# Side-chain swaps in a minibinder against dimethyladenosine transferase

The target was dimethyladenosine transferase from Actinomycetes.

Target sequence: MATVQKVDRGARTVARKVTVDAPVDELFVQVADPHRHGELDGSGTVQDKVSGPTAVSTGDRFSVAMKQYGVPYKITSRVTEVVATGDHRVVEWQHPMGHRWRWELASTGPETTEVTESFRYDTAKAPKVLELLKMPAQNAKGIERTLSKLAARYRR

Starting minibinder sequence: QVDLKELLSKEFLEYLKAFWKIVFDPDTAIEMLFARLGITDDDVDELLEIAKKELEKDPDNKALKAIFSYLKKRKKRNQ

Structure prediction before any mutation:
Amino acid sequence: MATVQKVDRGARTVARKVTVDAPVDELFVQVADPHRHGELDGSGTVQDKVSGPTAVSTGDRFSVAMKQYGVPYKITSRVTEVVATGDHRVVEWQHPMGHRWRWELASTGPETTEVTESFRYDTAKAPKVLELLKMPAQNAKGIERTLSKLAARYRR
Amino acid sequence: QVDLKELLSKEFLEYLKAFWKIVFDPDTAIEMLFARLGITDDDVDELLEIAKKELEKDPDNKALKAIFSYLKKRKKRNQ
């Protein structure tokens, strides 16, 4: 039973980690493909609503089509970092409001990976407003859910 | 419990302006943010008073104008 744990990644950053029974690159191809993010987080985001590369590089953009109160709009994110060196993989992207999502994958064996997901909002346009909106607390719960589902998917 | 003055702070107004550019509809942007903050119809009169005072100080502020217009429409729908 993998346990989701808190991780300190600095001020105005919410981070959690879990051990997943999967090779690092099996997870990396999912994180690096925005069309698969709905599978990762269990949200069920349909692939027709996502556009962008299927394997992102630093500087790439990807978009998610959204609709609220009958108004369609698009969230376009910019990939700020992709690392694939040694046992270490990173994918990070920035939301247009300036906060970032970061995935760090560290191979701990041929079939095991330490996965860390972070919501970074020190980079946001108005970090105090995000706190007023309770986004860090709500995203902490979302990250815990995502990592728990991911670990359960690969358990055994 | 949110401090209603914080909703009309310089920082919140800048956040709203940035978010509004994504949504392309200021009423929808305001509705989304206010819903997340738990703003109810009971808060509308107080918010209108604060927005009116802030507009007197900064009458060309687009975000303040949008919030004031939204609140006036919301108040009318509740009557």

All structures here were predicted, and each verdict on binding was computed from them rather than measured.

## Trial 1: glutamate 6 to glutamine, isoleucine 22 to tryptophan, valine 23 to isoleucine

These swaps were predicted to be strongly deleterious, and the starting design remained the running best. Originally, binder Glu6 lay against target Leu132, binder Ile22 against target Pro96 and Met97, and binder Val23 against target Tyr73. The variant could not be placed reliably, so its contacts were unknown. Tryptophan may have been too bulky for position 22, but its effect could not be separated from the others.

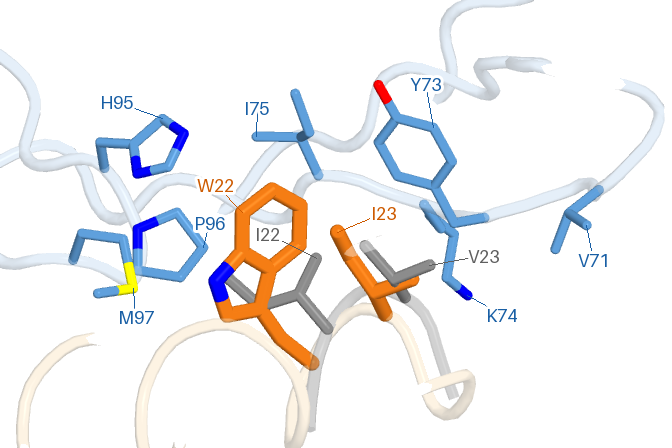
Isoleucine 22 to tryptophan and valine 23 to isoleucine near target Tyr73, Pro96 and Met97, with old side chains gray, new ones orange and target residues blue. Dashes in these pictures mark polar contacts in a single prediction; the text goes by what most predictions agree on, which may be fewer bonds.

## Trial 2: phenylalanine 12 to valine, arginine 36 to methionine

Predicted affinity decreased sharply with this pair. Binder Val12 still touched target Val129, as phenylalanine had. Arg36, in the binder's third helix, had rested on target Leu133 and Met135 while hydrogen bonding to Gln138 and the Leu133 backbone, whereas methionine only grazed Leu133. Methionine is long and flexible like arginine, but its side chain donates no hydrogen bonds, which probably contributed to the loss.

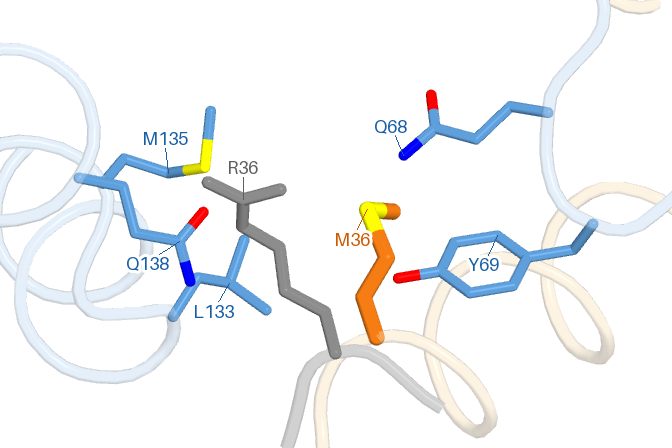
Arginine 36 to methionine beside target Leu133, Met135 and Gln138.

## Trial 3: phenylalanine 12 to methionine, tyrosine 15 to lysine, arginine 36 to aspartate

The modelled interaction became much weaker, and no dependable bound arrangement emerged. In the binder's second helix, Phe12 had touched target Val129, and Tyr15 had covered target Met97, Ala126, Val129, Leu130 and Leu133. Lysine would bring a charge onto that nonpolar patch, while aspartate would lack the reach and hydrogen-bond donors of binder Arg36. Either could have been costly.

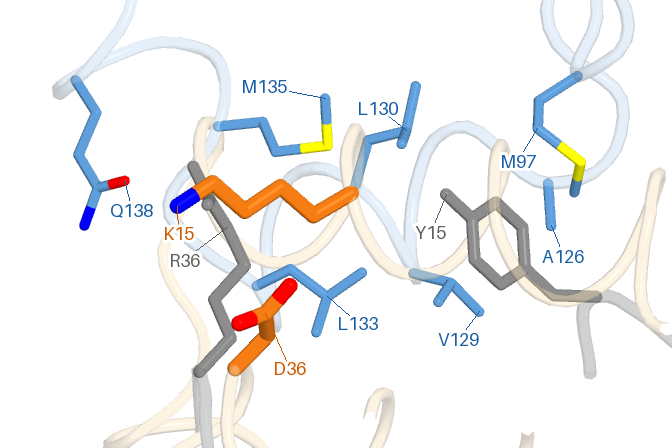
Tyrosine 15 to lysine and arginine 36 to aspartate, overlaid on the earlier design's pose near target Met97, Leu133 and Gln138.

## Trial 4: threonine 28 to valine, leucine 37 to valine

This pair was predicted to be beneficial and gave a new running best. Both positions lay in the binder's third helix. Binder Val28 kept threonine's contact with target Val71 and added Tyr69, plausibly because a methyl group suited that surface better than a hydroxyl. Binder Val37 stayed against target Leu132 and Leu133 and gained a backbone hydrogen bond to Lys134, perhaps because a shorter side chain let the main chain approach. Elsewhere, binder Leu7 and Phe12 reached target Leu132, while binder Ala18 left target Lys125.

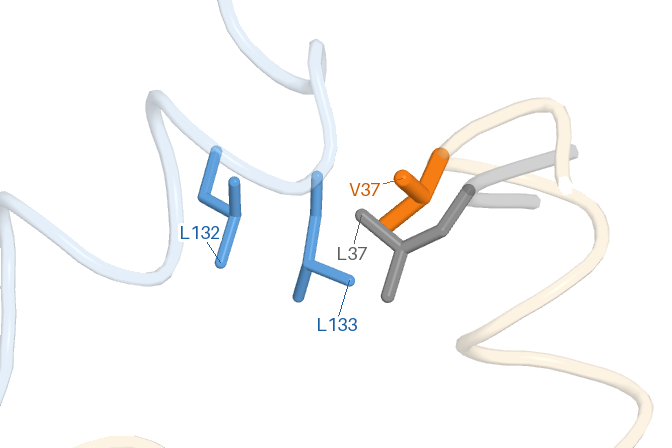
Leucine 37 to valine beside target Leu132 and Leu133.

## Trial 5: tryptophan 20 to isoleucine, leucine 64 to alanine

Predicted affinity increased, and both swaps joined the running best. Position 20 sat in the binder's second helix and position 64 in its fifth. Neither touched the target consistently before or after, so the contacts did not explain the gain. An adjustment in the binder's own packing was one possibility.

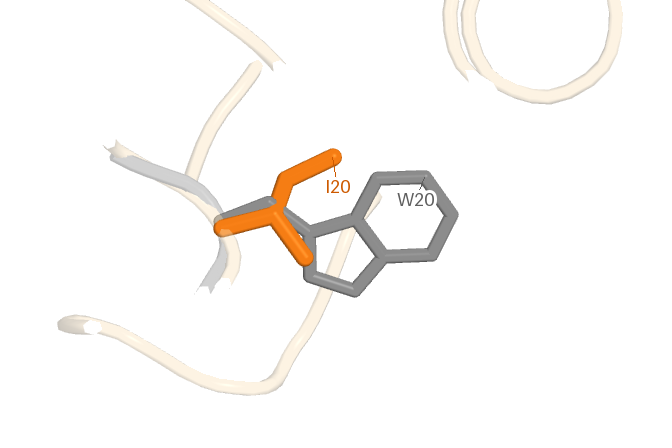
Tryptophan 20 to isoleucine, with no target residue near enough to be drawn.

## Trial 6: valine 2 to isoleucine, valine 28 to threonine, valine 37 to leucine

With these swaps the modelled interaction got weaker, and they were not kept. Binder Ile2 met target Leu132 just as valine had. Binder Thr28 lost target Tyr69, and binder Leu37 touched target Leu132 and Leu133 but gave up the backbone hydrogen bond to Lys134. A contact regained between binder Tyr15 and target Ala126 did not compensate. The reversal supported the two valines of trial 4 as a pair, although position 2 might also have mattered.

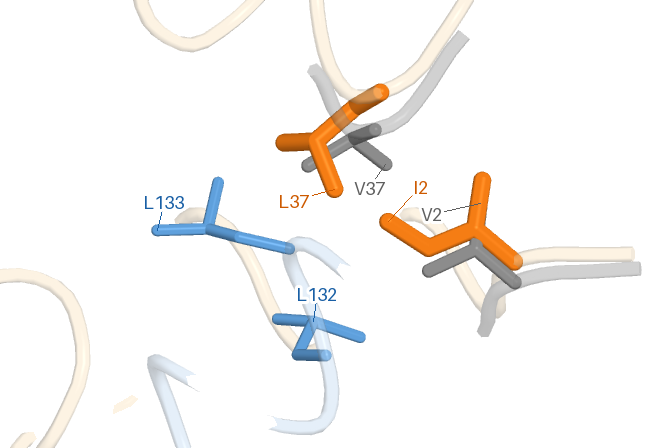
Valine 37 to leucine and valine 2 to isoleucine near target Leu132 and Leu133.

## Trial 7: phenylalanine 19 to methionine, leucine 33 to alanine

A large decrease in predicted affinity followed, and the binder's placement became uncertain. Binder Phe19 had leaned on target Met97, and binder Leu33 on target Leu133. Trading a rigid ring for a flexible chain while cutting leucine back to a methyl group probably removed hydrophobic support from the second and third helices together.

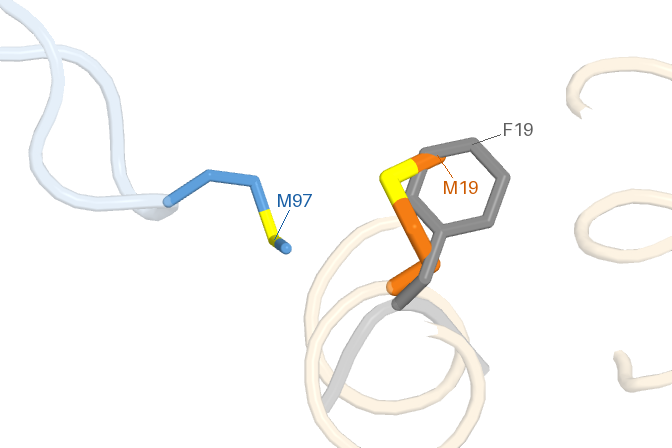
Phenylalanine 19 to methionine next to target Met97.

## Trial 8: tyrosine 15 to isoleucine, arginine 36 to isoleucine

The two isoleucines were predicted to be highly deleterious, leaving no trustworthy model of the complex. In the running best, binder Tyr15 spanned target Met97, Val129, Leu130 and Leu133, and binder Arg36 hydrogen bonded to target Gln138. Isoleucine offers neither a broad ring nor a long arm with a polar tip, so hydrophobicity alone appeared insufficient at one or both positions.

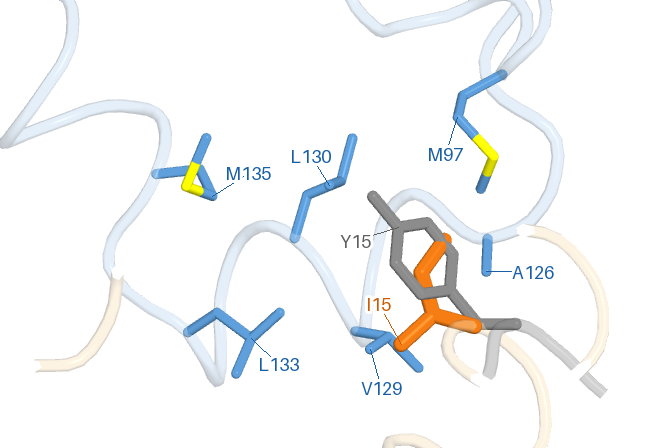
Tyrosine 15 to isoleucine among target Met97, Val129, Leu130 and Leu133.

## Trial 9: valine 2 to phenylalanine, glutamate 6 to isoleucine, arginine 36 to phenylalanine

This combination made the modelled interaction far weaker. Binder Phe2 touched target Leu133 instead of Leu132, and binder Ile6, Leu7 and Phe12 also gathered on Leu133, while binder Tyr15 lost both that residue and target Val129. Binder Phe36 lay against target Met135 and Gln138 without arginine's hydrogen bond. The new nonpolar contacts seemed to come at the expense of better ones.

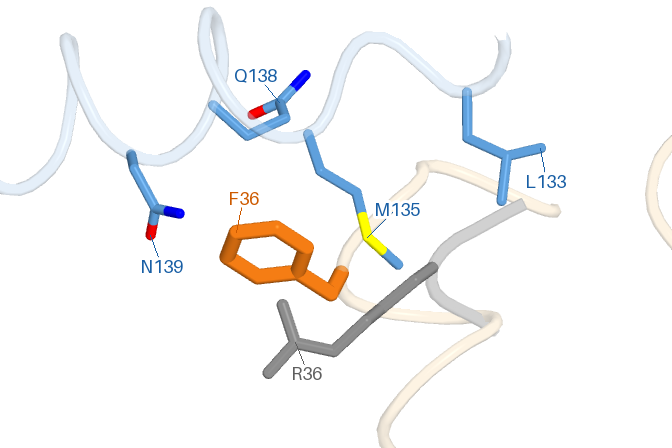
Arginine 36 to phenylalanine near target Leu133, Met135, Gln138 and Asn139.

## Trial 10: valine 28 to isoleucine, leucine 33 to alanine

Predicted affinity fell steeply. Binder Ile28 preserved the contacts with target Tyr69 and Val71, but binder Ala33 scarcely reached target Leu133, where leucine had packed. Binder Phe12 also left target Leu132, and binder Val37 lost its hydrogen bond to target Lys134. Because trial 7 shared the alanine, a gap at position 33 was the likelier cause, though that swap was never tested alone.

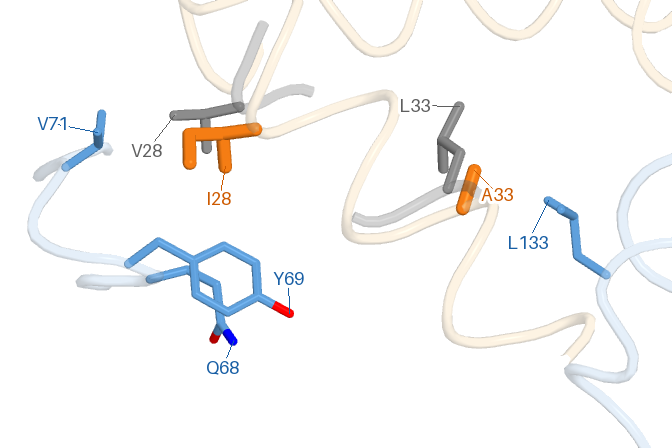
Valine 28 to isoleucine and leucine 33 to alanine with target Tyr69, Val71 and Leu133.

## Trial 11: valine 28 to serine, glutamate 31 to asparagine

These swaps were predicted to be deleterious. Both binder positions had touched target Tyr69; afterwards Ser28 kept only target Val71, and Asn31 had no lasting partner. Binder Met32 picked up Val71, but binder Val23, Asp25 and Val37 lost their links to target Tyr73, Val71 and Lys134, respectively. Short polar side chains probably covered the target's Tyr69 ring poorly.

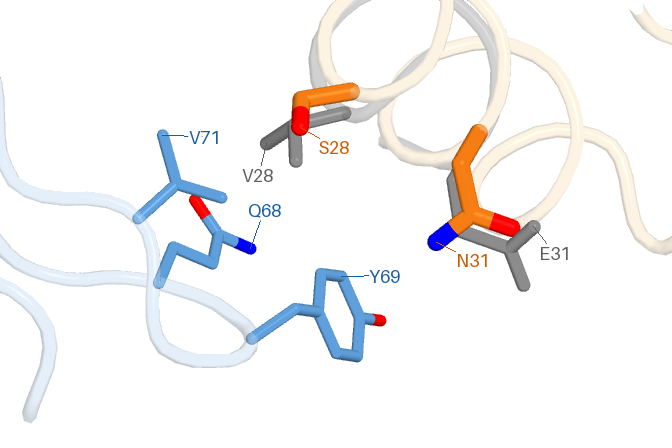
Valine 28 to serine and glutamate 31 to asparagine near target Gln68, Tyr69 and Val71.

## Trial 12: isoleucine 22 to glutamine, arginine 36 to tyrosine

The modelled interaction weakened greatly. Binder Gln22 held on to target Pro96 but lost Met97, whose nonpolar side chain is a less natural partner for an amide. Binder Tyr36 merely brushed target Leu133, Met135 and Gln138, and its hydroxyl did not replace arginine's hydrogen bond. Binder Val28 and Val37 also parted from target Tyr69 and Lys134, respectively.

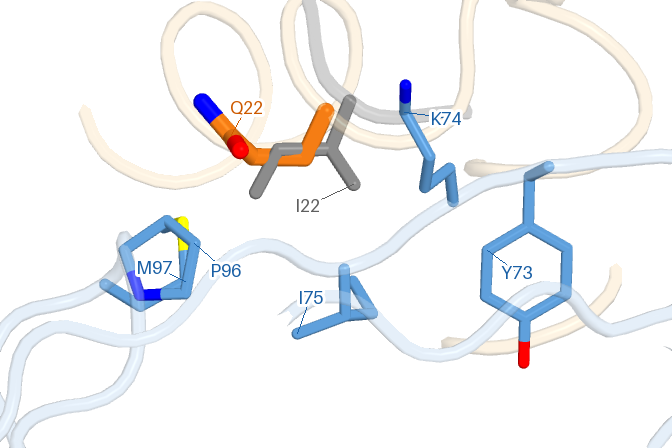
Isoleucine 22 to glutamine beside target Tyr73, Pro96 and Met97.

## Trial 13: leucine 7 to arginine, glutamate 11 to histidine, arginine 36 to alanine

Together these were predicted to be severely deleterious, and the variant had no reliable position on the target. Binder Leu7 had rested on target Leu132, whereas binder Glu11 had only skimmed target Val129. A charge beside Leu132 and the removal of nearly all of binder Arg36's side chain were therefore the more plausible causes.

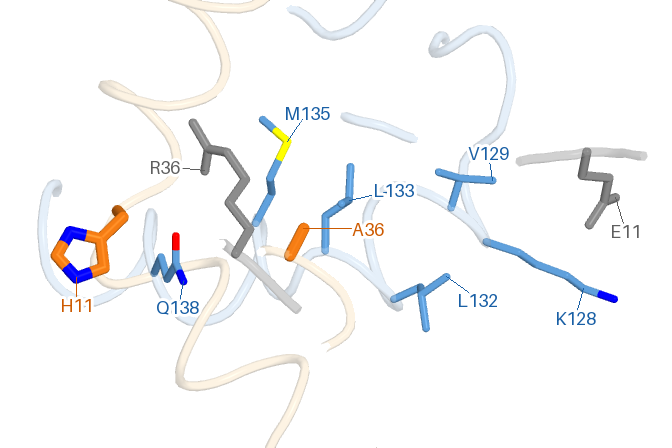
Arginine 36 to alanine and glutamate 11 to histidine, superimposed on the earlier design's pose near target Val129, Met135 and Gln138.

## Trial 14: isoleucine 22 to serine, arginine 36 to tyrosine

Predicted affinity dropped far below that of the running best. Binder Ser22 made only glancing contact with target Lys74, Pro96 and Met97, and binder Tyr36 retained just target Met135. Binder Phe12, Tyr15 and Val28 lost contacts too. Serine was probably too small and polar to replace isoleucine, but the accompanying tyrosine obscured its share of the loss, as it had for glutamine in trial 12.

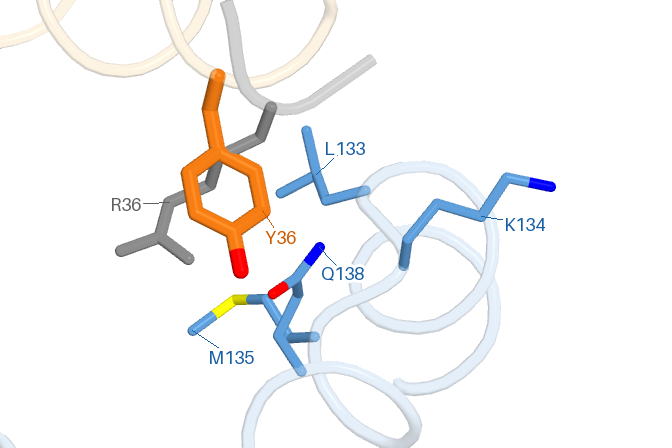
Arginine 36 to tyrosine alongside target Leu133, Lys134, Met135 and Gln138.

## Trial 15: arginine 36 to phenylalanine, lysine 52 to glutamate

The result was a much weaker modelled interaction. Binder Phe36 kept arginine's packing against target Leu133 and Met135, yet the hydrogen bond to Gln138 disappeared, as did that between binder Val37 and target Lys134. Position 52, in the binder's fourth helix, had no persistent target contact in either form. This was the clearest suggestion that position 36 needed more than packing, although the charge reversal at 52 could have contributed.

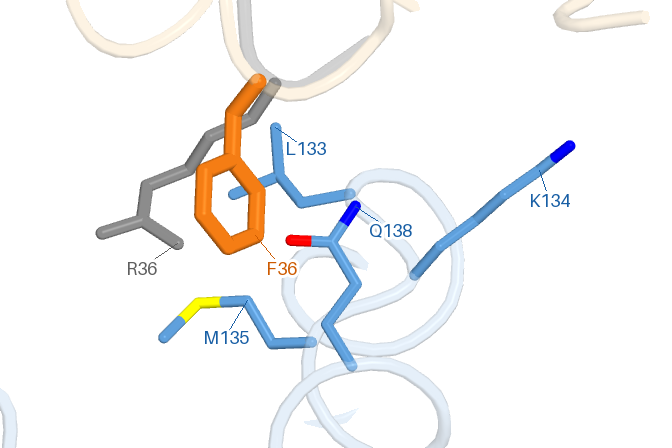
Arginine 36 to phenylalanine beside target Leu133, Lys134, Met135 and Gln138.

## Trial 16: tyrosine 15 to glutamate, phenylalanine 19 to isoleucine, valine 37 to alanine

These swaps were predicted to be strongly deleterious, and the bound geometry was left unresolved. Binder Tyr15 and Phe19 had both bordered target Met97, and binder Val37 had touched target Leu133. Removing both rings, introducing a carboxylate and trimming the valine probably spoiled the fit to this hydrophobic surface.

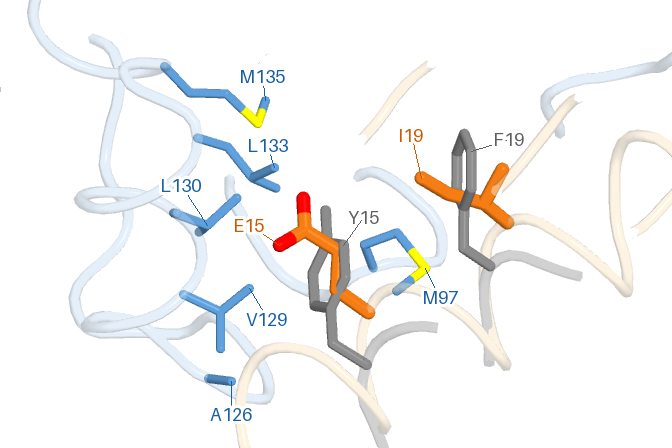
Tyrosine 15 to glutamate and phenylalanine 19 to isoleucine, placed on the earlier design's pose near target Met97, Leu130 and Leu133.

## Trial 17: phenylalanine 12 to valine, methionine 32 to phenylalanine

Predicted affinity decreased by a wide margin. Binder Val12 hardly reached target Val129 and Leu132, where phenylalanine had packed. Binder Met32 had fitted against target Gln68, Tyr69 and Tyr73, but Phe32 kept only Gln68, perhaps because a rigid ring could not follow that surface. Binder Val2, Tyr15 and Val28 also lost contacts, and a new hydrogen bond from binder Arg36 to target Asn139 did not offset the losses.

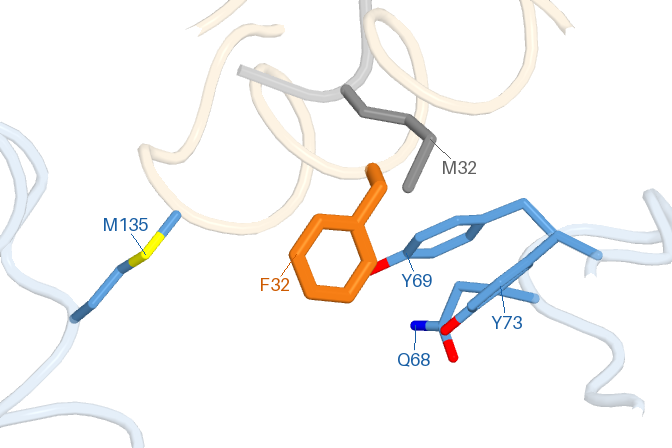
Methionine 32 to phenylalanine near target Gln68, Tyr69, Tyr73 and Met135.

## Trial 18: glutamate 11 to aspartate, alanine 18 to aspartate, glutamate 31 to glutamine

The modelled interaction got stronger, and this variant became the running best. Asp18, in the binder's second helix, kept alanine's contact with target Met97 and formed a salt bridge with Lys125. Binder Asp11 settled against target Ala126, where glutamate had only grazed Val129. Binder Gln31 stayed on target Tyr69, unlike the shorter asparagine of trial 11. The salt bridge was an attractive explanation, but no variant isolated it.

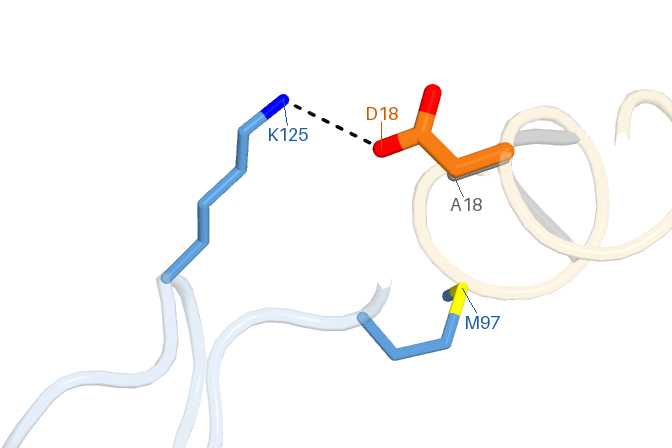
Alanine 18 to aspartate beside target Met97 and Lys125.

## The final design

The best design overall came from trial 18 and also carried the swaps of trials 4 and 5. It differed from the start at binder Asp11, Asp18, Ile20, Val28, Gln31, Val37 and Ala64. Its predicted affinity was far higher than that of the starting design, and its interface was modelled with confidence.

Final sequence: QVDLKELLSKDFLEYLKDFIKIVFDPDVAIQMLFARVGITDDDVDELLEIAKKELEKDPDNKAAKAIFSYLKKRKKRNQ

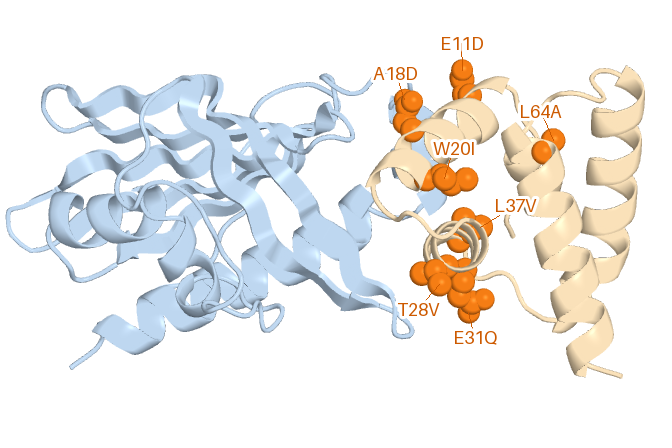
The whole final complex, with the target pale blue, the binder pale orange and the side chains that differ from the start as orange spheres.

## What this target wants from a binder

The predictions favored a largely hydrophobic interface carried by the binder's second and third helices. Aromatic Tyr15 and Phe19 and aliphatic Ile22 of the binder surrounded target Met97. Binder Leu7 and Phe12 covered target Leu132, while binder Tyr15 and Leu33 covered target Leu133. Around target Tyr69, the preferred binder residues were a small nonpolar Val28, a flexible Met32 and a side chain as long as glutamine at 31.

Polar interactions completed the favored arrangement. Binder Arg36 hydrogen bonded to target Gln138, and every variant lacking it had much lower predicted affinity. A compact binder Val37 accompanied the backbone hydrogen bond to target Lys134, and an acidic binder Asp18 paired with target Lys125.

The predictions disfavored designs that replaced binder Arg36, removed the rings at 12, 15 or 19, shortened Leu33, made position 22 polar or very bulky, put a ring at 32, or set short polar residues against target Tyr69. Because the swaps always came in groups, each of these single-position preferences remained an inference.